A tryptophan on one strand of limonene-1,2-epoxide hydrolase, from an unclassified Arthrobacter, was the most distinctive residue of this binding site. Leucines and valines lay around it, with charged and polar residues nearby. The binder was a nanobody, numbered here sequentially rather than by an antibody scheme. Nothing was measured experimentally: all structures and binding effects were computational predictions.

Target sequence: MSDSTPLECVLGLIRAVESGGGSESVRPYLADDFKLTEWPHVLSPTGAIRDFRETLSGAEQSRTVVRDQHFDIVRSTSEGGRVVLEMNWSATLLLDLPHWNAGETIRARSTAVFEVVDGKIRSQDSYDCYFTEPGQEAVPAGGSVQDGA

Starting nanobody: QVQLQESGGGLVQAGGSLRLSCAASERTGLFGAVGWFRQGPGKEREFAAAILSPFSTTYYADSVKGRFTISRDNDKNTVYLQMNSLKPDDTAVYYCAAGGLSGSRNKSEAFKPDYWGQGTQVTVSS

A model of the two together, with the target as the first chain:
């Protein structure tokens, strides 16, 4: 492995997820004791904790759920082995979900916090705010009155 | 080799509730979906409910939507089916199943089980 910084390691994971390559694409970035914590959100109201094997399986399974994943990184913060990304995420759905039909674009404003140890990601905490209303694109910035229709 | 063990079936009066449990020999997050199928007397086995690993979203057959709730406890490798407002038509053998996703837009065909439990009988008396 190269002399990747923690931030470079985390960005590599993001690119691997965007590639749609599944478990093999993400595996190189994750420590064997990796833990993902999904904090509650509209699609998973109780959240989830996933270990290394479950995360790899989830990456593989996502290939039947979404395509054209994209992360627009708004800000990144790195200190030591801790990395924080603030992102806009989007993908095209291949399956129906509670607020979307297959073929639609699903979007979220996401924050993820990573701990990197020895060049591998040891943990990730994800905080996902999904946009469930038609035409919703971003968190309102200042109380602008939207068209009521 | 994945083993699925159902429990919680039994006899209940119409309007009543039961909770089924499915204990898996592996973590349920390893599958694309884990869920329940049922087979009533003289009928083909039909999809009832599933929890999908991507997004942890839940799918329900129209016949049970609003009355049944699927959930899981990852620490116990267990999936639950809470069945409320039971009707005589819900009488069936309920099978736990685990497997992958097919990409079908039809919810009843999206979940493709590879592994099945032995089934547990639910009987709803009128």
């Amino acid at each position: 492995m190269s002399d990747s910084t923690p931030l470079e390691c985390v960005l590599g994971l993001i690119r691997a997820v965007e590639s749609g390559g599944g478990s093999e694409s993400v595996r190189p970035y994750l420590a064997d004791d990796f833990k993902l914590t999904e904090w509650p959100h509209v699609l998973s109201p109780t959240g989830a904790i996933r270990d290394f094997r479950e995360t790899l399986s989830g990456a593989e399974q996502s290939r039947t759920v979404v395509r054209d994943q994209h992360f627009d990184i708004v800000r990144s913060t790195s200190e030591g082995g801790r990395v924080v990304l603030e992102m806009n995420w989007s993908a095209t759905l291949l399956l129906d979900l509670p607020h979307w039909n297959a073929g639609e674009t699903i979007r979220a404003r996401s924050t993820a916090v990573f701990e990197v140890v020895d060049g591998k990601i040891r943990s990730q905490d994800s905080y996902d705010c999904y946009f469930t209303e038609p035409g919703q694109e971003a968190v309102p910035a200042g109380g602008s009155v939207q068209d009521g229709a | 080799q994945v083993q699925l063990q159902e429990s919680g079936g039994g006899l209940v009066q119409a309007g009543g509730s039961l909770r089924l449990s499915c204990a898996a020999s592996e973590r349920t997050g390893l599958f694309g979906a884990v869920g329940w199928f049922r087979q009533g007397p003289g009928k083909e086995r039909e999809f009832a409910a599933a929890i999908l690993s991507p997004f942890s979203t839940t799918y329900y057959a129209d016949s049970v939507k609003g009355r049944f709730t699927i959930s899981r406890d990852n620490d116990k490798n267990t999936v639950y089916l809470q069945m409320n407002s039971l009707k005589p038509d819900d009488t069936a053998v309920y099978y736990c199943a685990a497997g992958g996703l097919s990409g079908s837009r039809n919810k009843s065909e999206a979940f493709k089980p590879d592994y099945w439990g032995q089934g547990t009988q639910v009987t709803v008396s009128s």

In the starting model, the binder's CDR1 lay against the target helix bearing Arg53 and Glu54, while CDR2 reached toward the target's Trp89. Each variant was built on the baseline, the best design up to that point.

R27I underperformed the starting design in silico by a wide margin. The binder's Arg27 had packed against the target's Asp51 and Glu54 and formed salt bridges with both. Isoleucine cannot pair with these acids, which may explain why no reliable binding pose emerged.

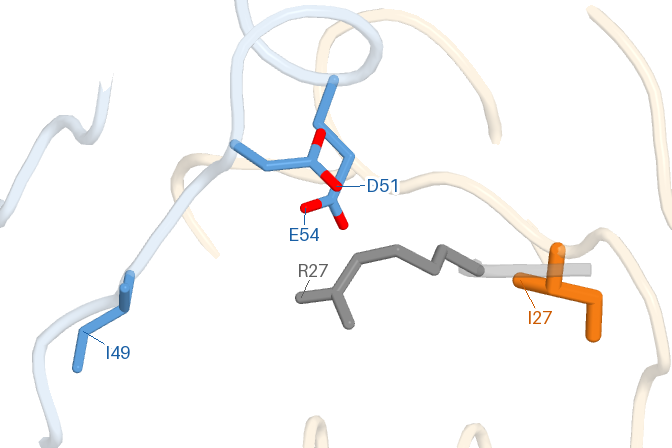
R27I laid onto the earlier pose near Ile49, Asp51 and Glu54, with the old side chain gray, the new one orange and target residues blue. Each close-up shows one of several predicted models, with close polar atoms joined by dashes; some don't hold up in repeat predictions, and the text doesn't count them.

P54R, T57S and K107M together outperformed the baseline in silico and were carried forward. In CDR2, Arg54 kept proline's packing on the target's Val65 and added a hydrogen bond to Ser62, though packing on Gln61 was lost. The binder's Ser57 only grazed the target's Leu97, where threonine had packed, and Met107 in CDR3 brushed Leu95. The new hydrogen bond plausibly helped, but no mutation was tested alone.

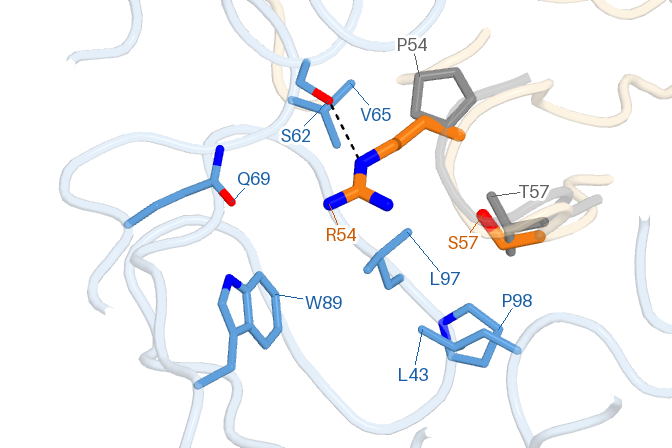
P54R and T57S, with target residues including Ser62, Val65 and Leu97.

Combining R27V, L52Q and S57E gave a variant that badly underperformed in silico and had no dependable pose. It removed the Arg27 salt bridges again and put polar or charged groups at CDR2 positions bordering the target's leucines. Given R27I, losing the arginine may have sufficed.

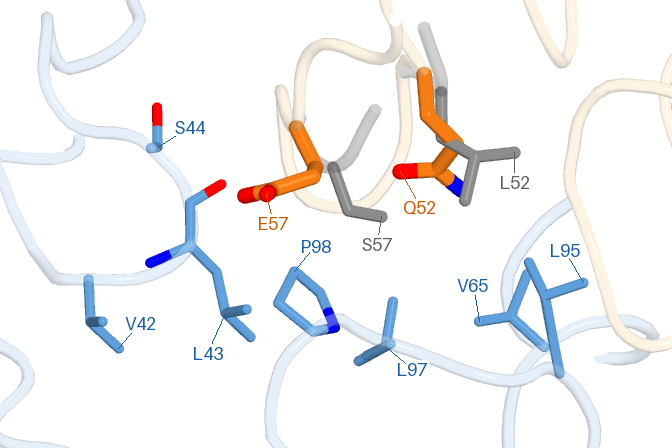
S57E and L52Q, with the target's Leu43, Leu95, Leu97 and Pro98.

S102T performed on par with the baseline and was not kept. Serine and threonine at this CDR3 position both only skimmed the target's Thr64. The binder's Leu101 gained a backbone hydrogen bond to Thr64, while its Phe55 lost packing on Trp89 and Tyr130, with no net effect.

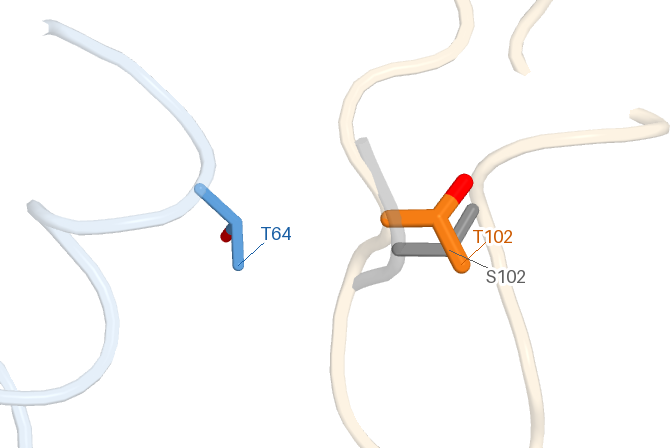
S102T beside the target's Thr64.

Y59R also left the prediction about level. In CDR2, arginine reproduced tyrosine's packing on the target's Asp96 and its hydrogen bond to that residue's backbone, so either long donor seemed adequate. A new salt bridge from the binder's Arg105 to Asp96 brought no evident advantage, and Tyr59 stayed.

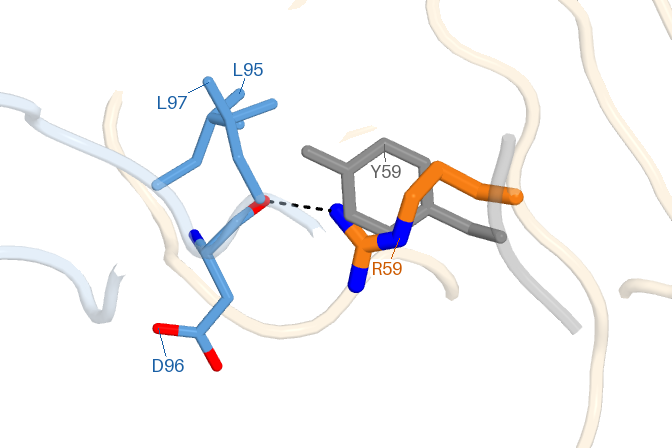
Y59R with the target's Leu95, Asp96 and Leu97.

With L52T, the variant roughly matched the baseline and was set aside. The binder's Leu52 had only brushed the target's Leu95, and threonine made no persistent contact, so there was apparently little to lose in this pose.

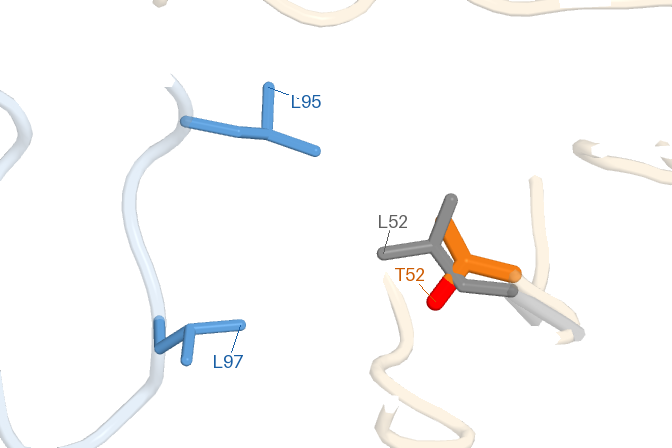
L52T near the target's Leu95 and Leu97.

S56G made no appreciable difference either, and serine was retained. This CDR2 residue had lightly touched the target's Leu43, Ser44 and Arg50, while glycine grazed Leu43 alone. The hydroxyl seemed dispensable here.

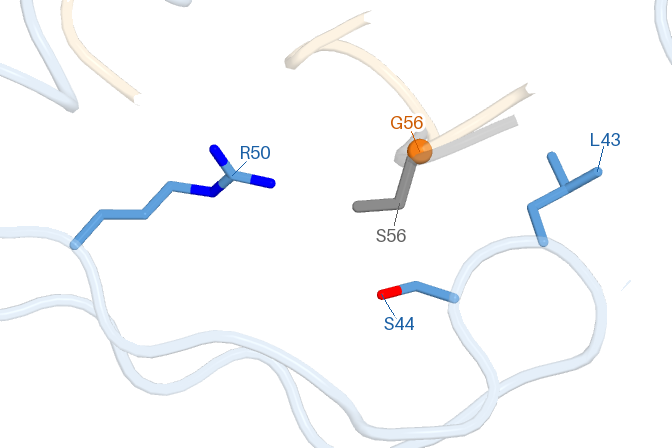
S56G with the target's Leu43, Ser44 and Arg50.

S102R outperformed in silico and became the baseline. Yet the arginine made no lasting target contact, giving up even serine's slight touch on Thr64. Elsewhere, the binder's Gly29 regained a backbone hydrogen bond to Glu54, Leu52 packed on Val65, and Arg105 paired with Asp96. That salt bridge had also appeared in neutral variants, so the contacts left the presumably indirect benefit unexplained.

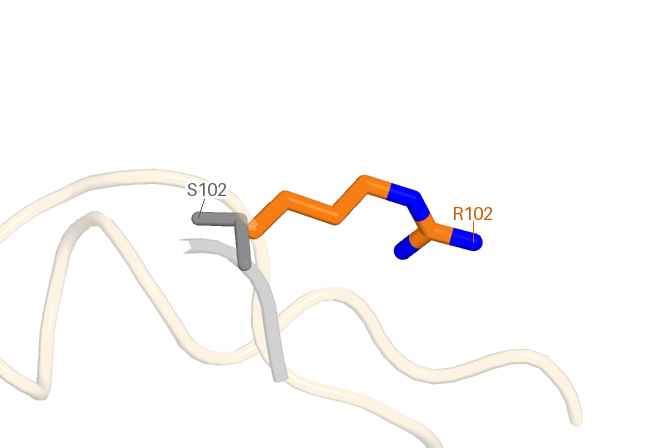
S102R, with no target residue close enough to be drawn.

The S53N variant outperformed that baseline in silico and replaced it. In CDR2, Asn53 kept serine's backbone hydrogen bond to the target's Arg50, added side-chain bonds to Arg50 and Gln61, and packed on Gln61. The binder's Gly29 also gained a backbone bond to Gln61. An amide both donates and accepts hydrogen bonds and reaches farther than a hydroxyl, which probably suited this polar patch.

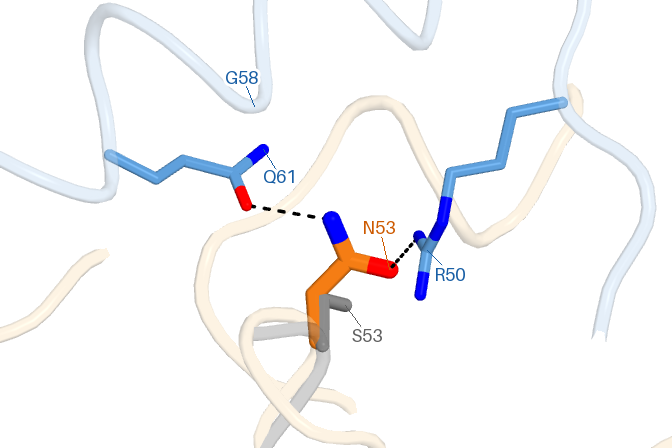
S53N with the target's Arg50, Gly58 and Gln61.

G29L underperformed in silico. In CDR1, glycine had made backbone hydrogen bonds to the target's Glu54 and Gln61, and leucine exchanged them for packing on Arg50 and Glu54. The added bulk likely kept the loop from approaching closely.

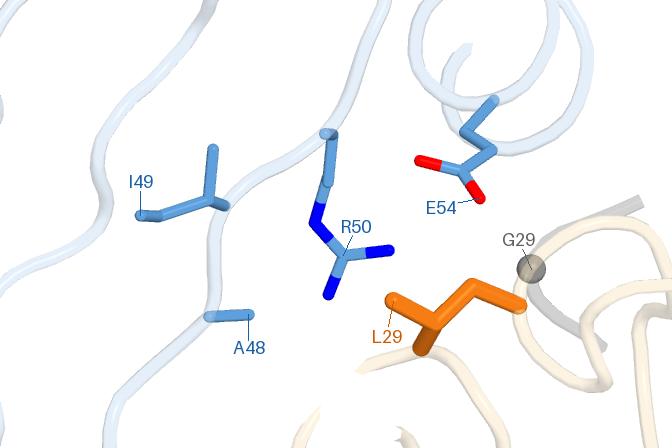
G29L with the target's Ile49, Arg50 and Glu54.

G32S came out about even and was not adopted at this point. Glycine at this CDR1 position had grazed the target's Gln61, and serine added only a slight touch on Thr64. The binder's Arg27 gained a hydrogen bond to the Ile49 backbone, without a clear payoff.

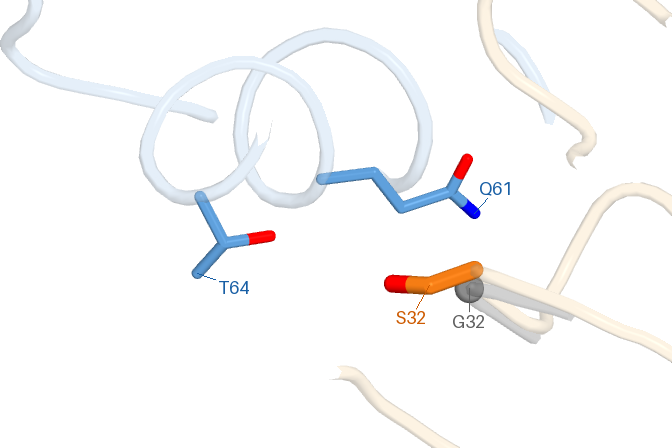
G32S beside the target's Gln61 and Thr64.

With L30S, the design underperformed in silico. The CDR1 leucine had packed on the target's Arg53 and Glu54, whose side chains offer nonpolar stems. Serine kept the backbone hydrogen bond to the target's Ser57 but lost that packing, and the binder's residues 29, 30, 31 and 53 lost hydrogen bonds to Gln61. Leucine's bulk may have helped seat the loop.

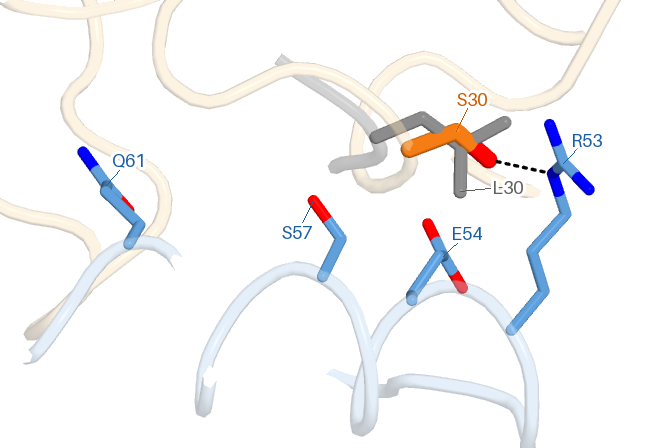
L30S with the target's Arg53, Glu54, Ser57 and Gln61.

L30Y, R54K and S56T together ran level with the baseline and were not kept. Unlike serine, Tyr30 preserved packing on the target's Arg53 and Glu54, and it hydrogen-bonded to Asp51, although CDR1 again lost its backbone bonds to Gln61. Lys54 merely brushed the target's Ser62, where arginine had bonded, and Thr56 traded a bond to Arg50 for one to the Leu43 backbone. Gains and losses may have cancelled.

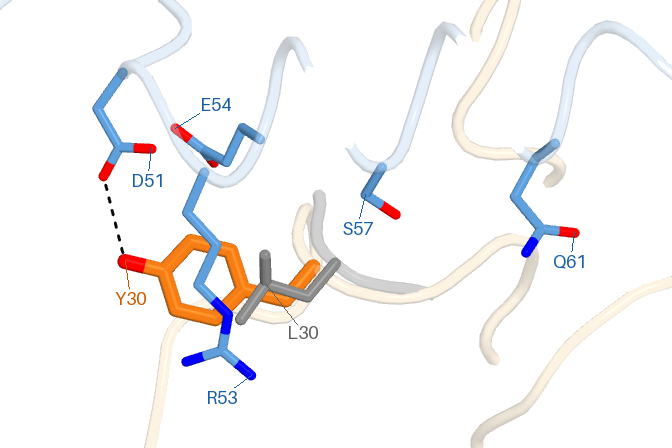
L30Y with the target's Asp51, Arg53, Glu54, Ser57 and Gln61.

F55V underperformed drastically in silico. The CDR2 phenylalanine had nestled among the target's Leu43, Val65, Val66, Trp89, Leu97, Ile106 and Tyr130. Valine reached only Leu43, the pose shifted, and the binder's Leu52 lost its packing. The binder's Arg54 found a salt bridge to Glu38 but also came near the like-charged Arg50. Valine was evidently too small to anchor this hydrophobic pocket.

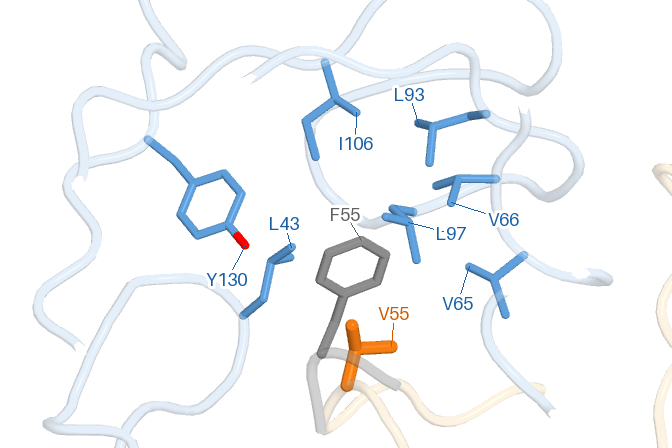
F55V among target residues including Leu43, Val65, Leu97 and Tyr130.

G32S, S56D and N106R jointly outperformed in silico, forming a new baseline. The binder's Asp56 kept serine's packing on the target's Ser44 and hydrogen-bonded to it instead of Arg50. Ser32 touched Gln61 and Thr64 only lightly, as did Arg106 in CDR3 with Leu95 and Asp96. G32S alone had been neutral, which pointed to the other mutations or the combination, but their shares could not be separated.

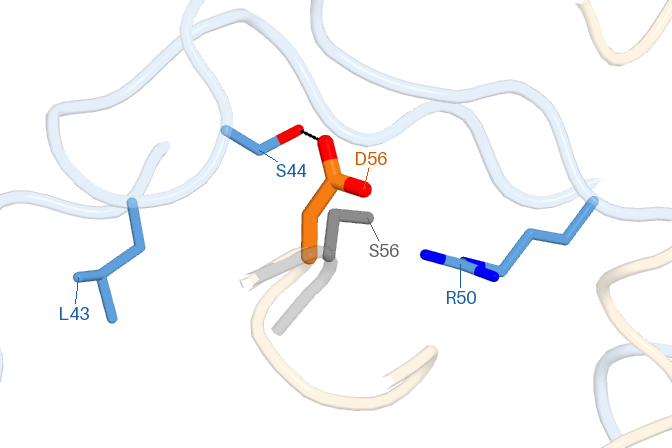
S56D with the target's Leu43, Ser44 and Arg50.

L52F underperformed severely in silico. Phenylalanine kept leucine's packing on the target's Val65 and Leu95 and added Leu97. However, the binder's Asn53 lost its hydrogen bond to Gln61, Arg54 its packing on Val65, and Phe55 its packing on Leu93. Since the smaller threonine had been tolerated earlier, the ring probably crowded its CDR2 neighbours.

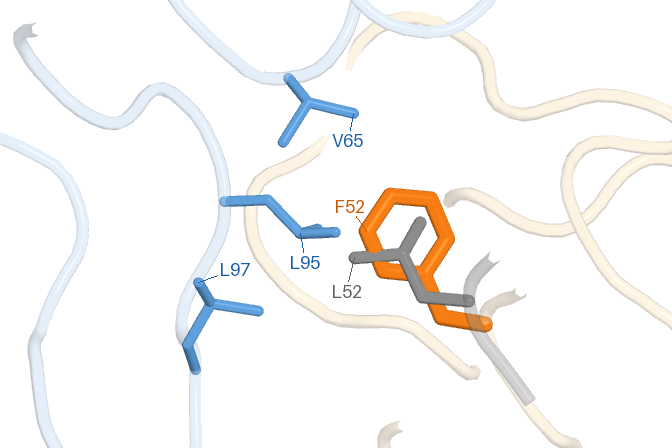
L52F with the target's Val65, Leu95 and Leu97.

The best design overall carried G32S, S53N, P54R, S56D, T57S, S102R, N106R and K107M. It far outperformed the start in silico, with a confidently predicted interface.

Final nanobody: QVQLQESGGGLVQAGGSLRLSCAASERTGLFSAVGWFRQGPGKEREFAAAILNRFDSTYYADSVKGRFTISRDNDKNTVYLQMNSLKPDDTAVYYCAAGGLRGSRRMSEAFKPDYWGQGTQVTVSS

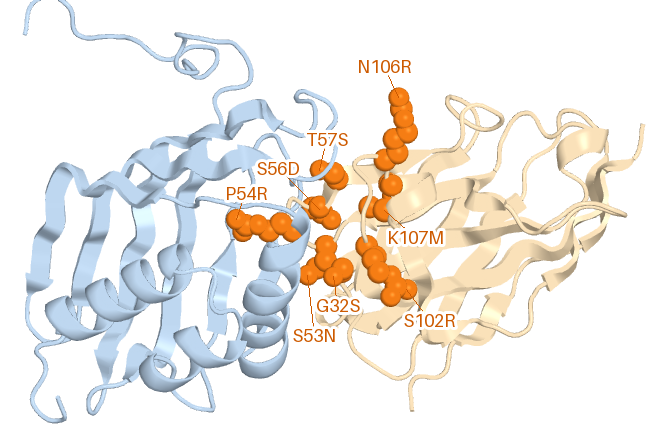
The final complex, with the target pale blue, the binder pale orange and side chains differing from the start as orange spheres.

For this target, the predictions favored a large hydrophobic anchor, Phe55, in the pocket around the target's Trp89, and a positive charge, Arg27, facing Asp51 and Glu54. In CDR1 they favored glycine at 29 and enough bulk at 30 to cover the target's Arg53 and Glu54. In CDR2 they favored an amide at 53 linking the target's Arg50 and Gln61, and nothing bulkier than leucine at 52. The binder's Arg54 and Asp56, bonding to Ser62 and Ser44, were supported only in combinations, while Arg102 helped without steady contact. The changes to avoid were removing the charge at 27, shrinking 30 or 55, and enlarging 29 or 52.